# Nanobody variants against a bacterial WYL domain-containing protein

Target sequence: MSIADAIRTRKLLQFSYDGHPRTVEPHTYGIDGKGHQALRAYQVRGGSESGEYVGWKLFHVAEMRGTAILNQGFTGPRNGYKKGDKAFARIMAEL

Starting nanobody, numbered sequentially rather than by an antibody scheme: EVQLLESGGGEVQPGGSLRLSCAASGFTSGTMFMSWYRQAPGKQREWVSVIYSDGSTFYAESVKGRFTISRDNAKNTLYLQMSSLRAEDTAVYYCTSVVRIGGLWGYSEEYWGQGTLVTVKP

All structures and binding changes described here are computed predictions, not experimental observations.

## Ser108Tyr

Binder Ser108, in CDR3, makes a backbone-to-backbone hydrogen bond with target Ile69. As far as binding goes, Ser108Tyr is predicted to be neutral, so the starting design remains the current lead. The tyrosine keeps that bond, adds another to target Asn71 and rests against target Ala68. Binder Glu110 loses its hydrogen bond to target Gln14, possibly offsetting these gains.

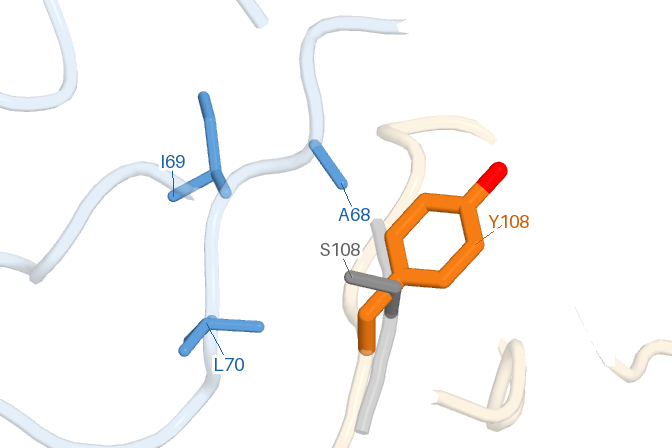
Ser108Tyr near target Ala68, Ile69 and Leu70, with the old side chain gray, the new one orange and target residues blue. Here and below, any dashes link polar atoms that lie close in one sampled model; some don't hold up in repeat predictions, and the text doesn't count them.

## Val98His

Binder Val98, in CDR3, lies against target Gln14. Placed in the current lead, Val98His seems inconsequential for predicted binding and is not kept. Histidine touches the same glutamine without hydrogen bonding to it, so its polarity apparently goes unused.

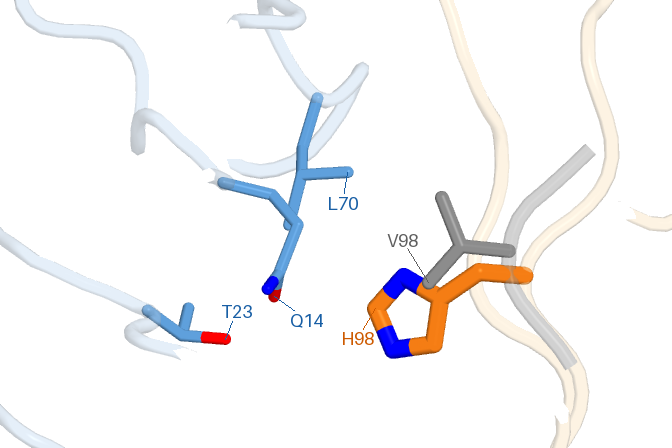
Val98His with target Gln14, Thr23 and Leu70.

## Tyr52His

In CDR2, binder Tyr52 rests on target Ser16 and hydrogen bonds to it and to the target Gly19 backbone. In the Tyr52His candidate, modelled recognition about equals that of the current lead, which stays. Histidine only grazes both residues, and the contacts do not explain why this costs so little.

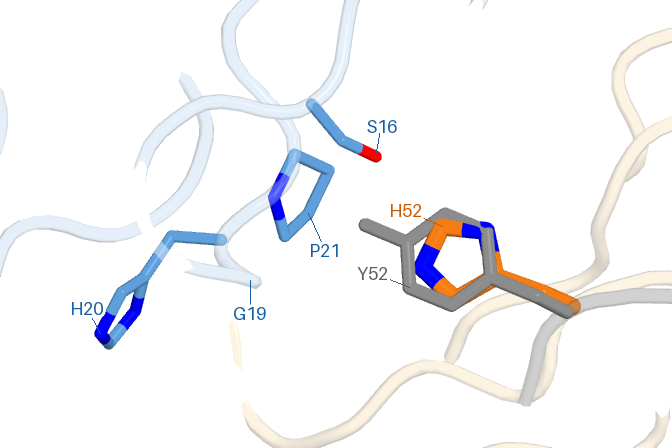
Tyr52His with target Ser16, Gly19, His20 and Pro21.

## Val98Asn, Gly106Phe and Glu110Gln

Three CDR3 residues change together. Binder Val98 touches target Gln14, binder Gly106 pairs with the target Ile69 backbone, and binder Glu110 hydrogen bonds to target Gln14 and forms a salt bridge with target Arg45. Should Val98Asn, Gly106Phe and Glu110Gln be adopted, the target is expected to be held far more weakly, so they are dropped. No reliable binding arrangement emerges, and this candidate alone cannot show which mutation is responsible.

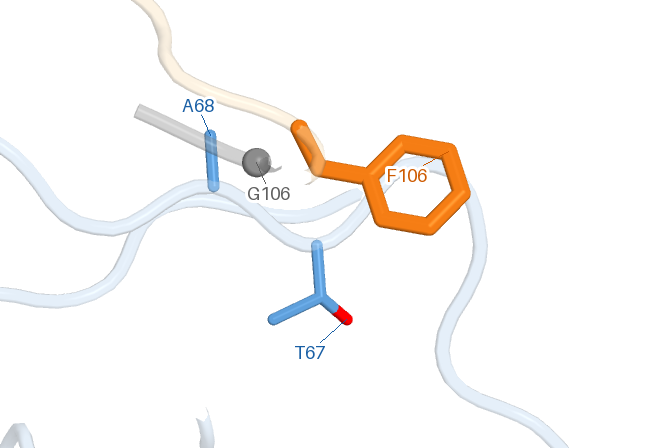
Gly106Phe with target Thr67 and Ala68.

## Glu110Gln

This candidate changes only binder Glu110, the partner of target Gln14 and Arg45. The modelled interface after Glu110Gln is plausibly far less stable, and glutamate stays. Again the nanobody cannot be placed with confidence. Glutamine is similar in size but uncharged, which suggests that the salt bridge anchors the complex. This mutation could suffice to explain the preceding result.

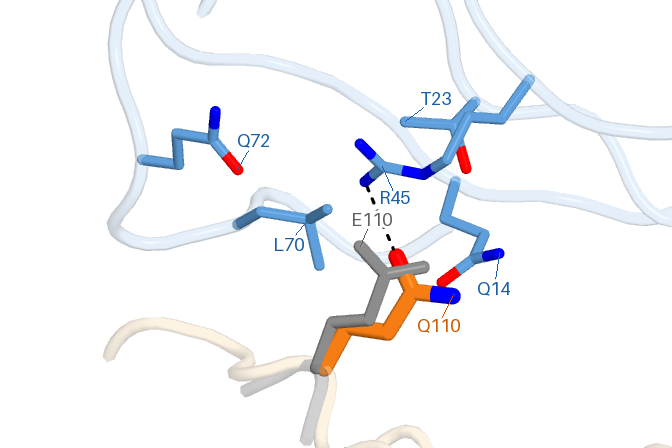
Glu110Gln with target Gln14, Thr23, Arg45, Leu70 and Gln72.

## Met32Tyr, Phe58Asn and Ser108Ala

Binder Met32, in CDR1, touches target Gly66 and Ala68. Binder Phe58, in CDR2, covers target Gly19, and binder Ser108 pairs with the target Ile69 backbone. For predicted binding, Met32Tyr, Phe58Asn and Ser108Ala are together beneficial, and this candidate becomes the current lead.

Tyr32 touches only Gly66 on the target, Asn58 hydrogen bonds to the target Gly19 backbone, and Ala108 preserves the backbone pairing. An amide may suit the accessible backbone of a glycine loop, but no single mutation can be credited.

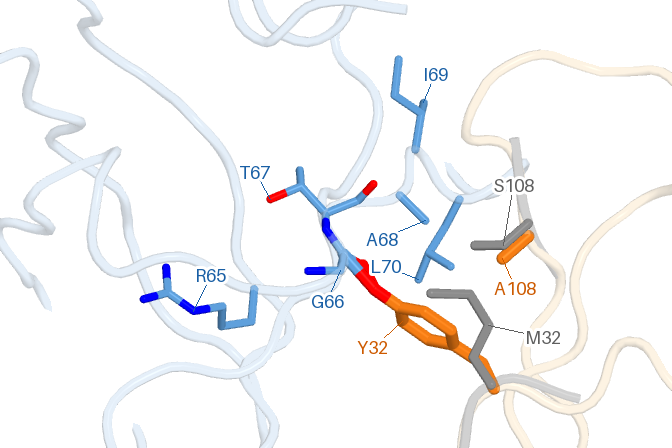
Ser108Ala and Met32Tyr along target Arg65 through Leu70.

## Asn58Leu

Binder Asn58 now hydrogen bonds to the target Gly19 backbone. Introduced into the current lead, Asn58Leu appears to make little difference to computed binding and is not adopted. Leucine gives up the bond and leans on target His20, while binder Ala60 and Glu61 reach target Tyr53. The gains and losses may cancel.

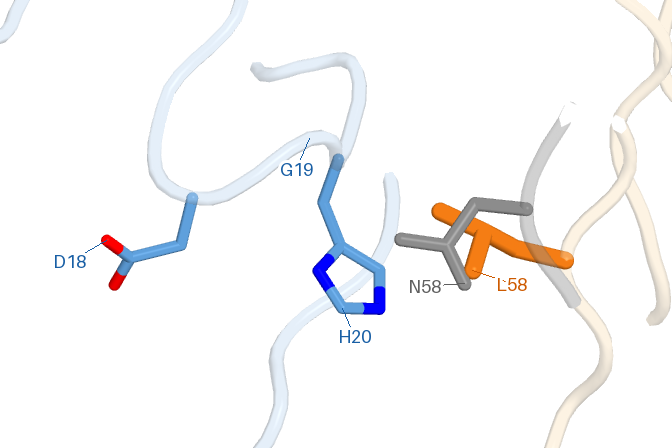
Asn58Leu with target Asp18, Gly19 and His20.

## Tyr32Met

Binder Tyr32 sits against target Gly66, and this mutation restores the starting methionine. In the Tyr32Met candidate, predicted recognition improves over the current lead, and the change is carried forward.

Methionine only brushes target Gly66 and Ala68, so the contacts offer no clear explanation, although a flexible chain may fit this loop more easily than a ring. The earlier gain therefore appears to come from Phe58Asn, Ser108Ala or both.

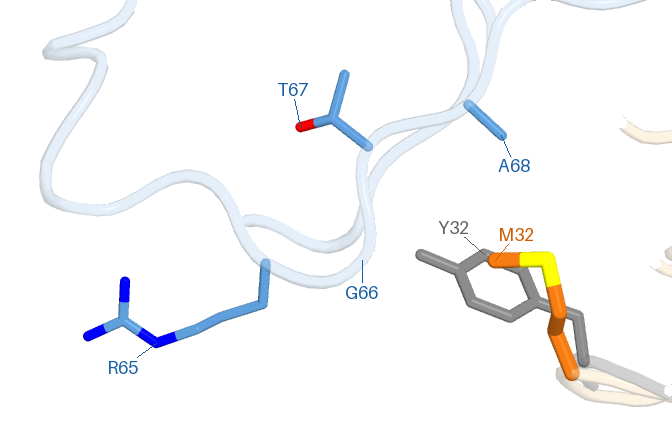
Tyr32Met with target Arg65, Gly66, Thr67 and Ala68.

## Val50Gln

Binder Val50, in CDR2, meets the ring of target Pro21. With Val50Gln, the target is expected to be held more weakly, so valine stays. Glutamine still reaches the proline, but binder Phe33 no longer does, and binder Tyr37 loses its hydrogen bond to the target Gly46 backbone. A longer, polar chain probably unsettles this nonpolar patch.

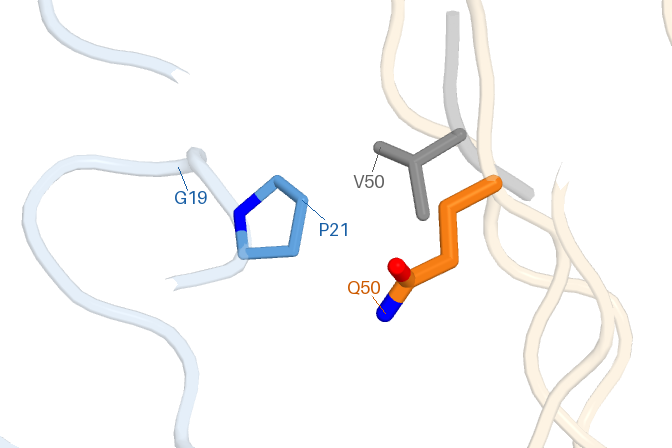
Val50Gln with target Gly19 and Pro21.

## Met32Thr, Asn58Ser and Ala108Tyr

Binder Met32 lightly touches target Gly66 and Ala68, while binder Asn58 and Ala108 bond to the backbones of target Gly19 and Ile69, respectively. After Met32Thr, Asn58Ser and Ala108Tyr, the computed interface is plausibly much less stable, and none is kept.

Thr32 makes no lasting contact, Ser58 keeps the hydrogen bond but no longer nestles against target Gly19, and Tyr108 adds contacts with target Ala68 and Asn71. Binder Gly106 also loses its backbone bond to target Ile69. These losses may add up, but their shares cannot be separated.

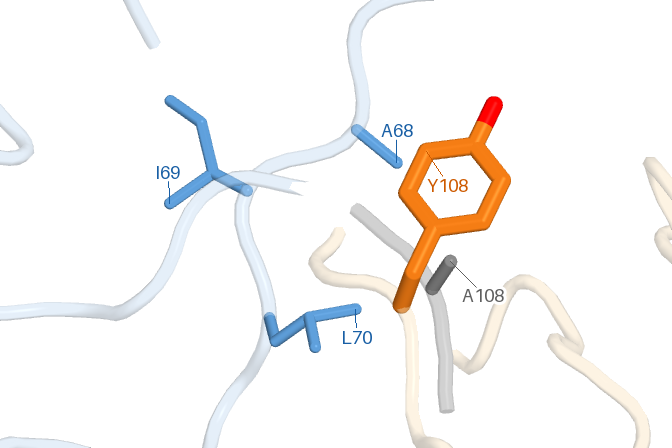
Ala108Tyr with target Ala68, Ile69 and Leu70.

## Asn58Asp

Binder Asn58 both touches target Gly19 and bonds to its backbone. As far as binding goes, Asn58Asp is predicted to be detrimental and is set aside. Aspartate hydrogen bonds to target His20 instead. It cannot donate a hydrogen bond to a backbone carbonyl as asparagine can, and nearby target Asp18 may repel its charge.

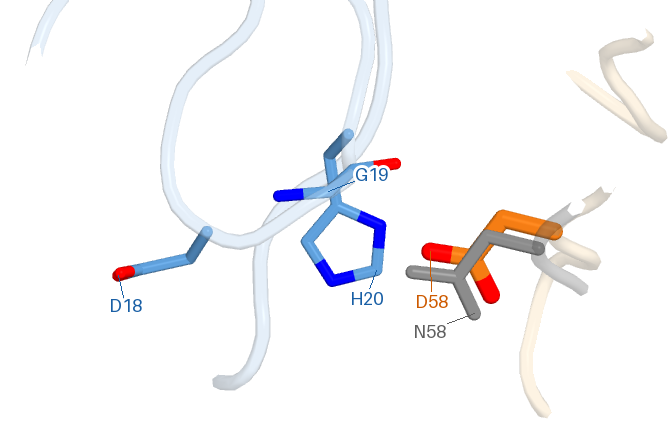
Asn58Asp with target Asp18, Gly19 and His20.

## Asn58Leu, revisited

Leucine again replaces binder Asn58, the partner of target Gly19, now with methionine at binder position 32. In this lead, Asn58Leu seems unfavorable to modelled binding, and asparagine stays. Leucine lies against target Gly19 and His20 without a hydrogen bond, and binder Trp47 loses contact with target Pro21. Both losses also occur in the earlier, neutral candidate, so their cost seems to depend on the rest of the binder.

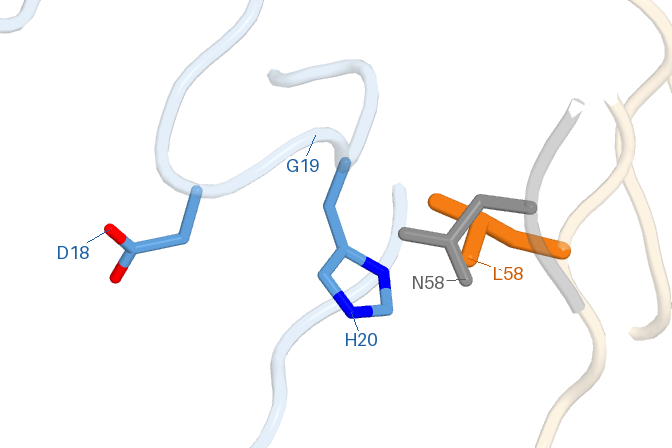
Asn58Leu beside target Asp18, Gly19 and His20.

## Tyr52Thr

Binder Tyr52 rests on target Ser16 and hydrogen bonds to it. In the Tyr52Thr candidate, predicted recognition is poorer than in the current lead, which is retained. Threonine makes no persistent target contact. Since histidine is tolerated in the starting design, the reach of a ring may matter more than any particular hydrogen bond.

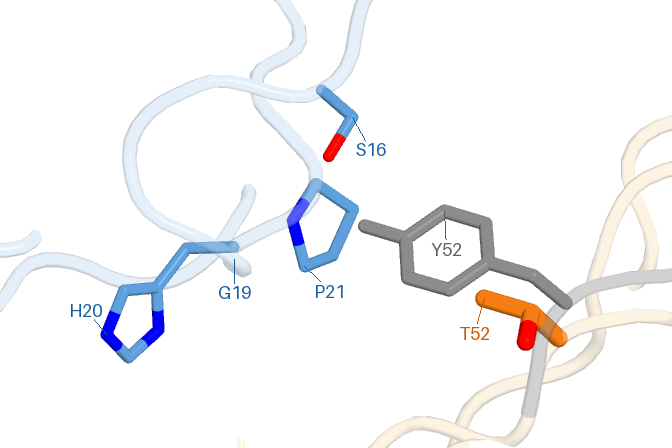
Tyr52Thr with target Ser16, Gly19, His20 and Pro21.

## Phe33Asn

Binder Phe33, in CDR1, lies across target Gln14 and Pro21. Should Phe33Asn be adopted, the target is predicted to be held more tightly, and this candidate becomes the current lead. Asparagine trades the ring's contacts for a hydrogen bond to target Gln14, whose amide probably favors a polar partner over a nonpolar cover.

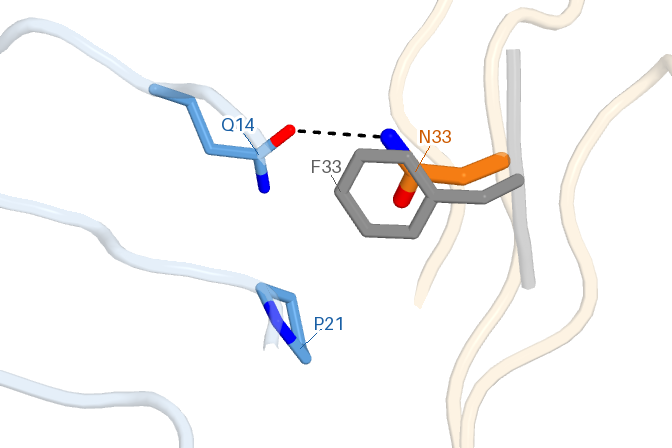
Phe33Asn with target Gln14 and Pro21.

## Asn33Trp, Tyr52Trp and Leu104Arg

Binder Asn33 hydrogen bonds to target Gln14, and binder Tyr52 to target Ser16 and Gly19. Binder Leu104, in CDR3, has no regular target partner. After Asn33Trp, Tyr52Trp and Leu104Arg, the modelled interface is plausibly less stable, and the lead is unchanged.

Trp33 covers target Gln14 and Pro21, Trp52 spreads over target Ser16 and Gly19 through Pro21, and binder Arg104 stays unengaged. The added bulk seems not to repay the lost hydrogen bonds, though no mutation is tested alone.

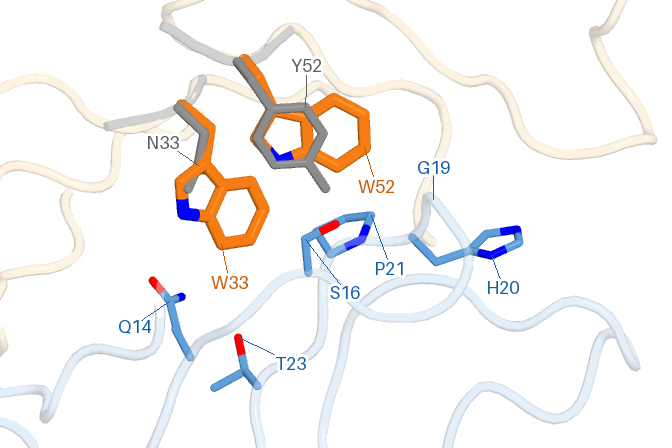
Tyr52Trp and Asn33Trp with target Gln14, Ser16, Gly19, His20, Pro21 and Thr23.

## Asn33Asp

The one contact of binder Asn33 is its hydrogen bond to target Gln14. In terms of computed binding, Asn33Asp is detrimental and is not kept. Aspartate finds no stable partner, and binder Glu109 loses its hydrogen bond to target Asn71. With size nearly unchanged, the likely cause is the added charge or the missing hydrogen bond donor.

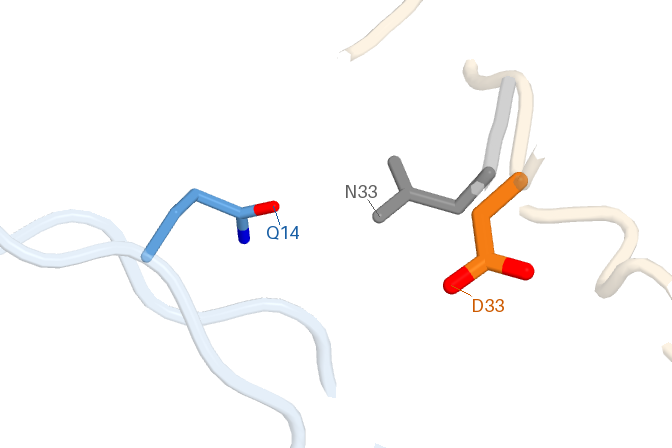
Asn33Asp with target Gln14.

## The resulting design

Best sequence overall: EVQLLESGGGEVQPGGSLRLSCAASGFTSGTMNMSWYRQAPGKQREWVSVIYSDGSTNYAESVKGRFTISRDNAKNTLYLQMSSLRAEDTAVYYCTSVVRIGGLWGYAEEYWGQGTLVTVKP

This design carries Phe33Asn, Phe58Asn and Ser108Ala. It is predicted to bind far better than the starting nanobody, and its interface is modelled with confidence.

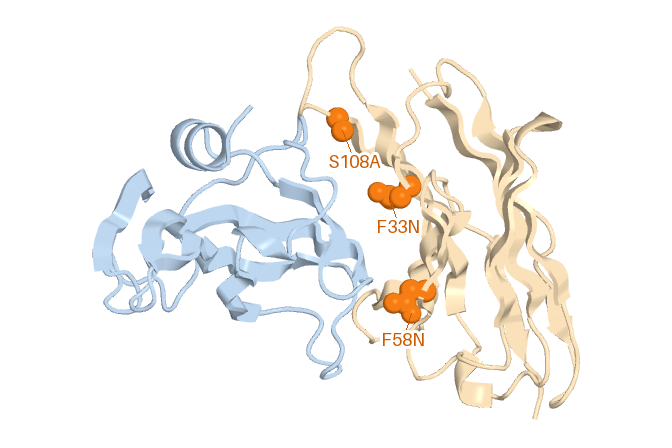
The final complex, with the target pale blue, the binder pale orange and side chains that differ from the start as orange spheres.

## What the target wants from a binder

The predictions favor a negative charge at binder position 110, where glutamate pairs with target Arg45. Nearby, binder Gly106 and Ala108 bond to the backbone of the target's Ile69 to Asn71 loop, and tyrosine at binder position 108 brings no gain. Binder framework residues Tyr37, Trp47 and Trp112 together cover target His20, Pro21 and Arg45 through Gly47, although no candidate varies them.

At binder positions 33 and 58, the predictions favor asparagine, a neutral amide that hydrogen bonds to target Gln14 and the target Gly19 backbone, respectively. They also favor a compact, nonpolar valine at binder position 50, a ring such as tyrosine at 52, and methionine over tyrosine at 32.

The binder changes they discourage are neutralizing Glu110, aspartate at 33 or 58, leucine at 58, glutamine at 50 and threonine at 52. More contact is not reliably better either, as the candidate with tryptophans at 33 and 52 touches the target more broadly yet is predicted to bind more weakly.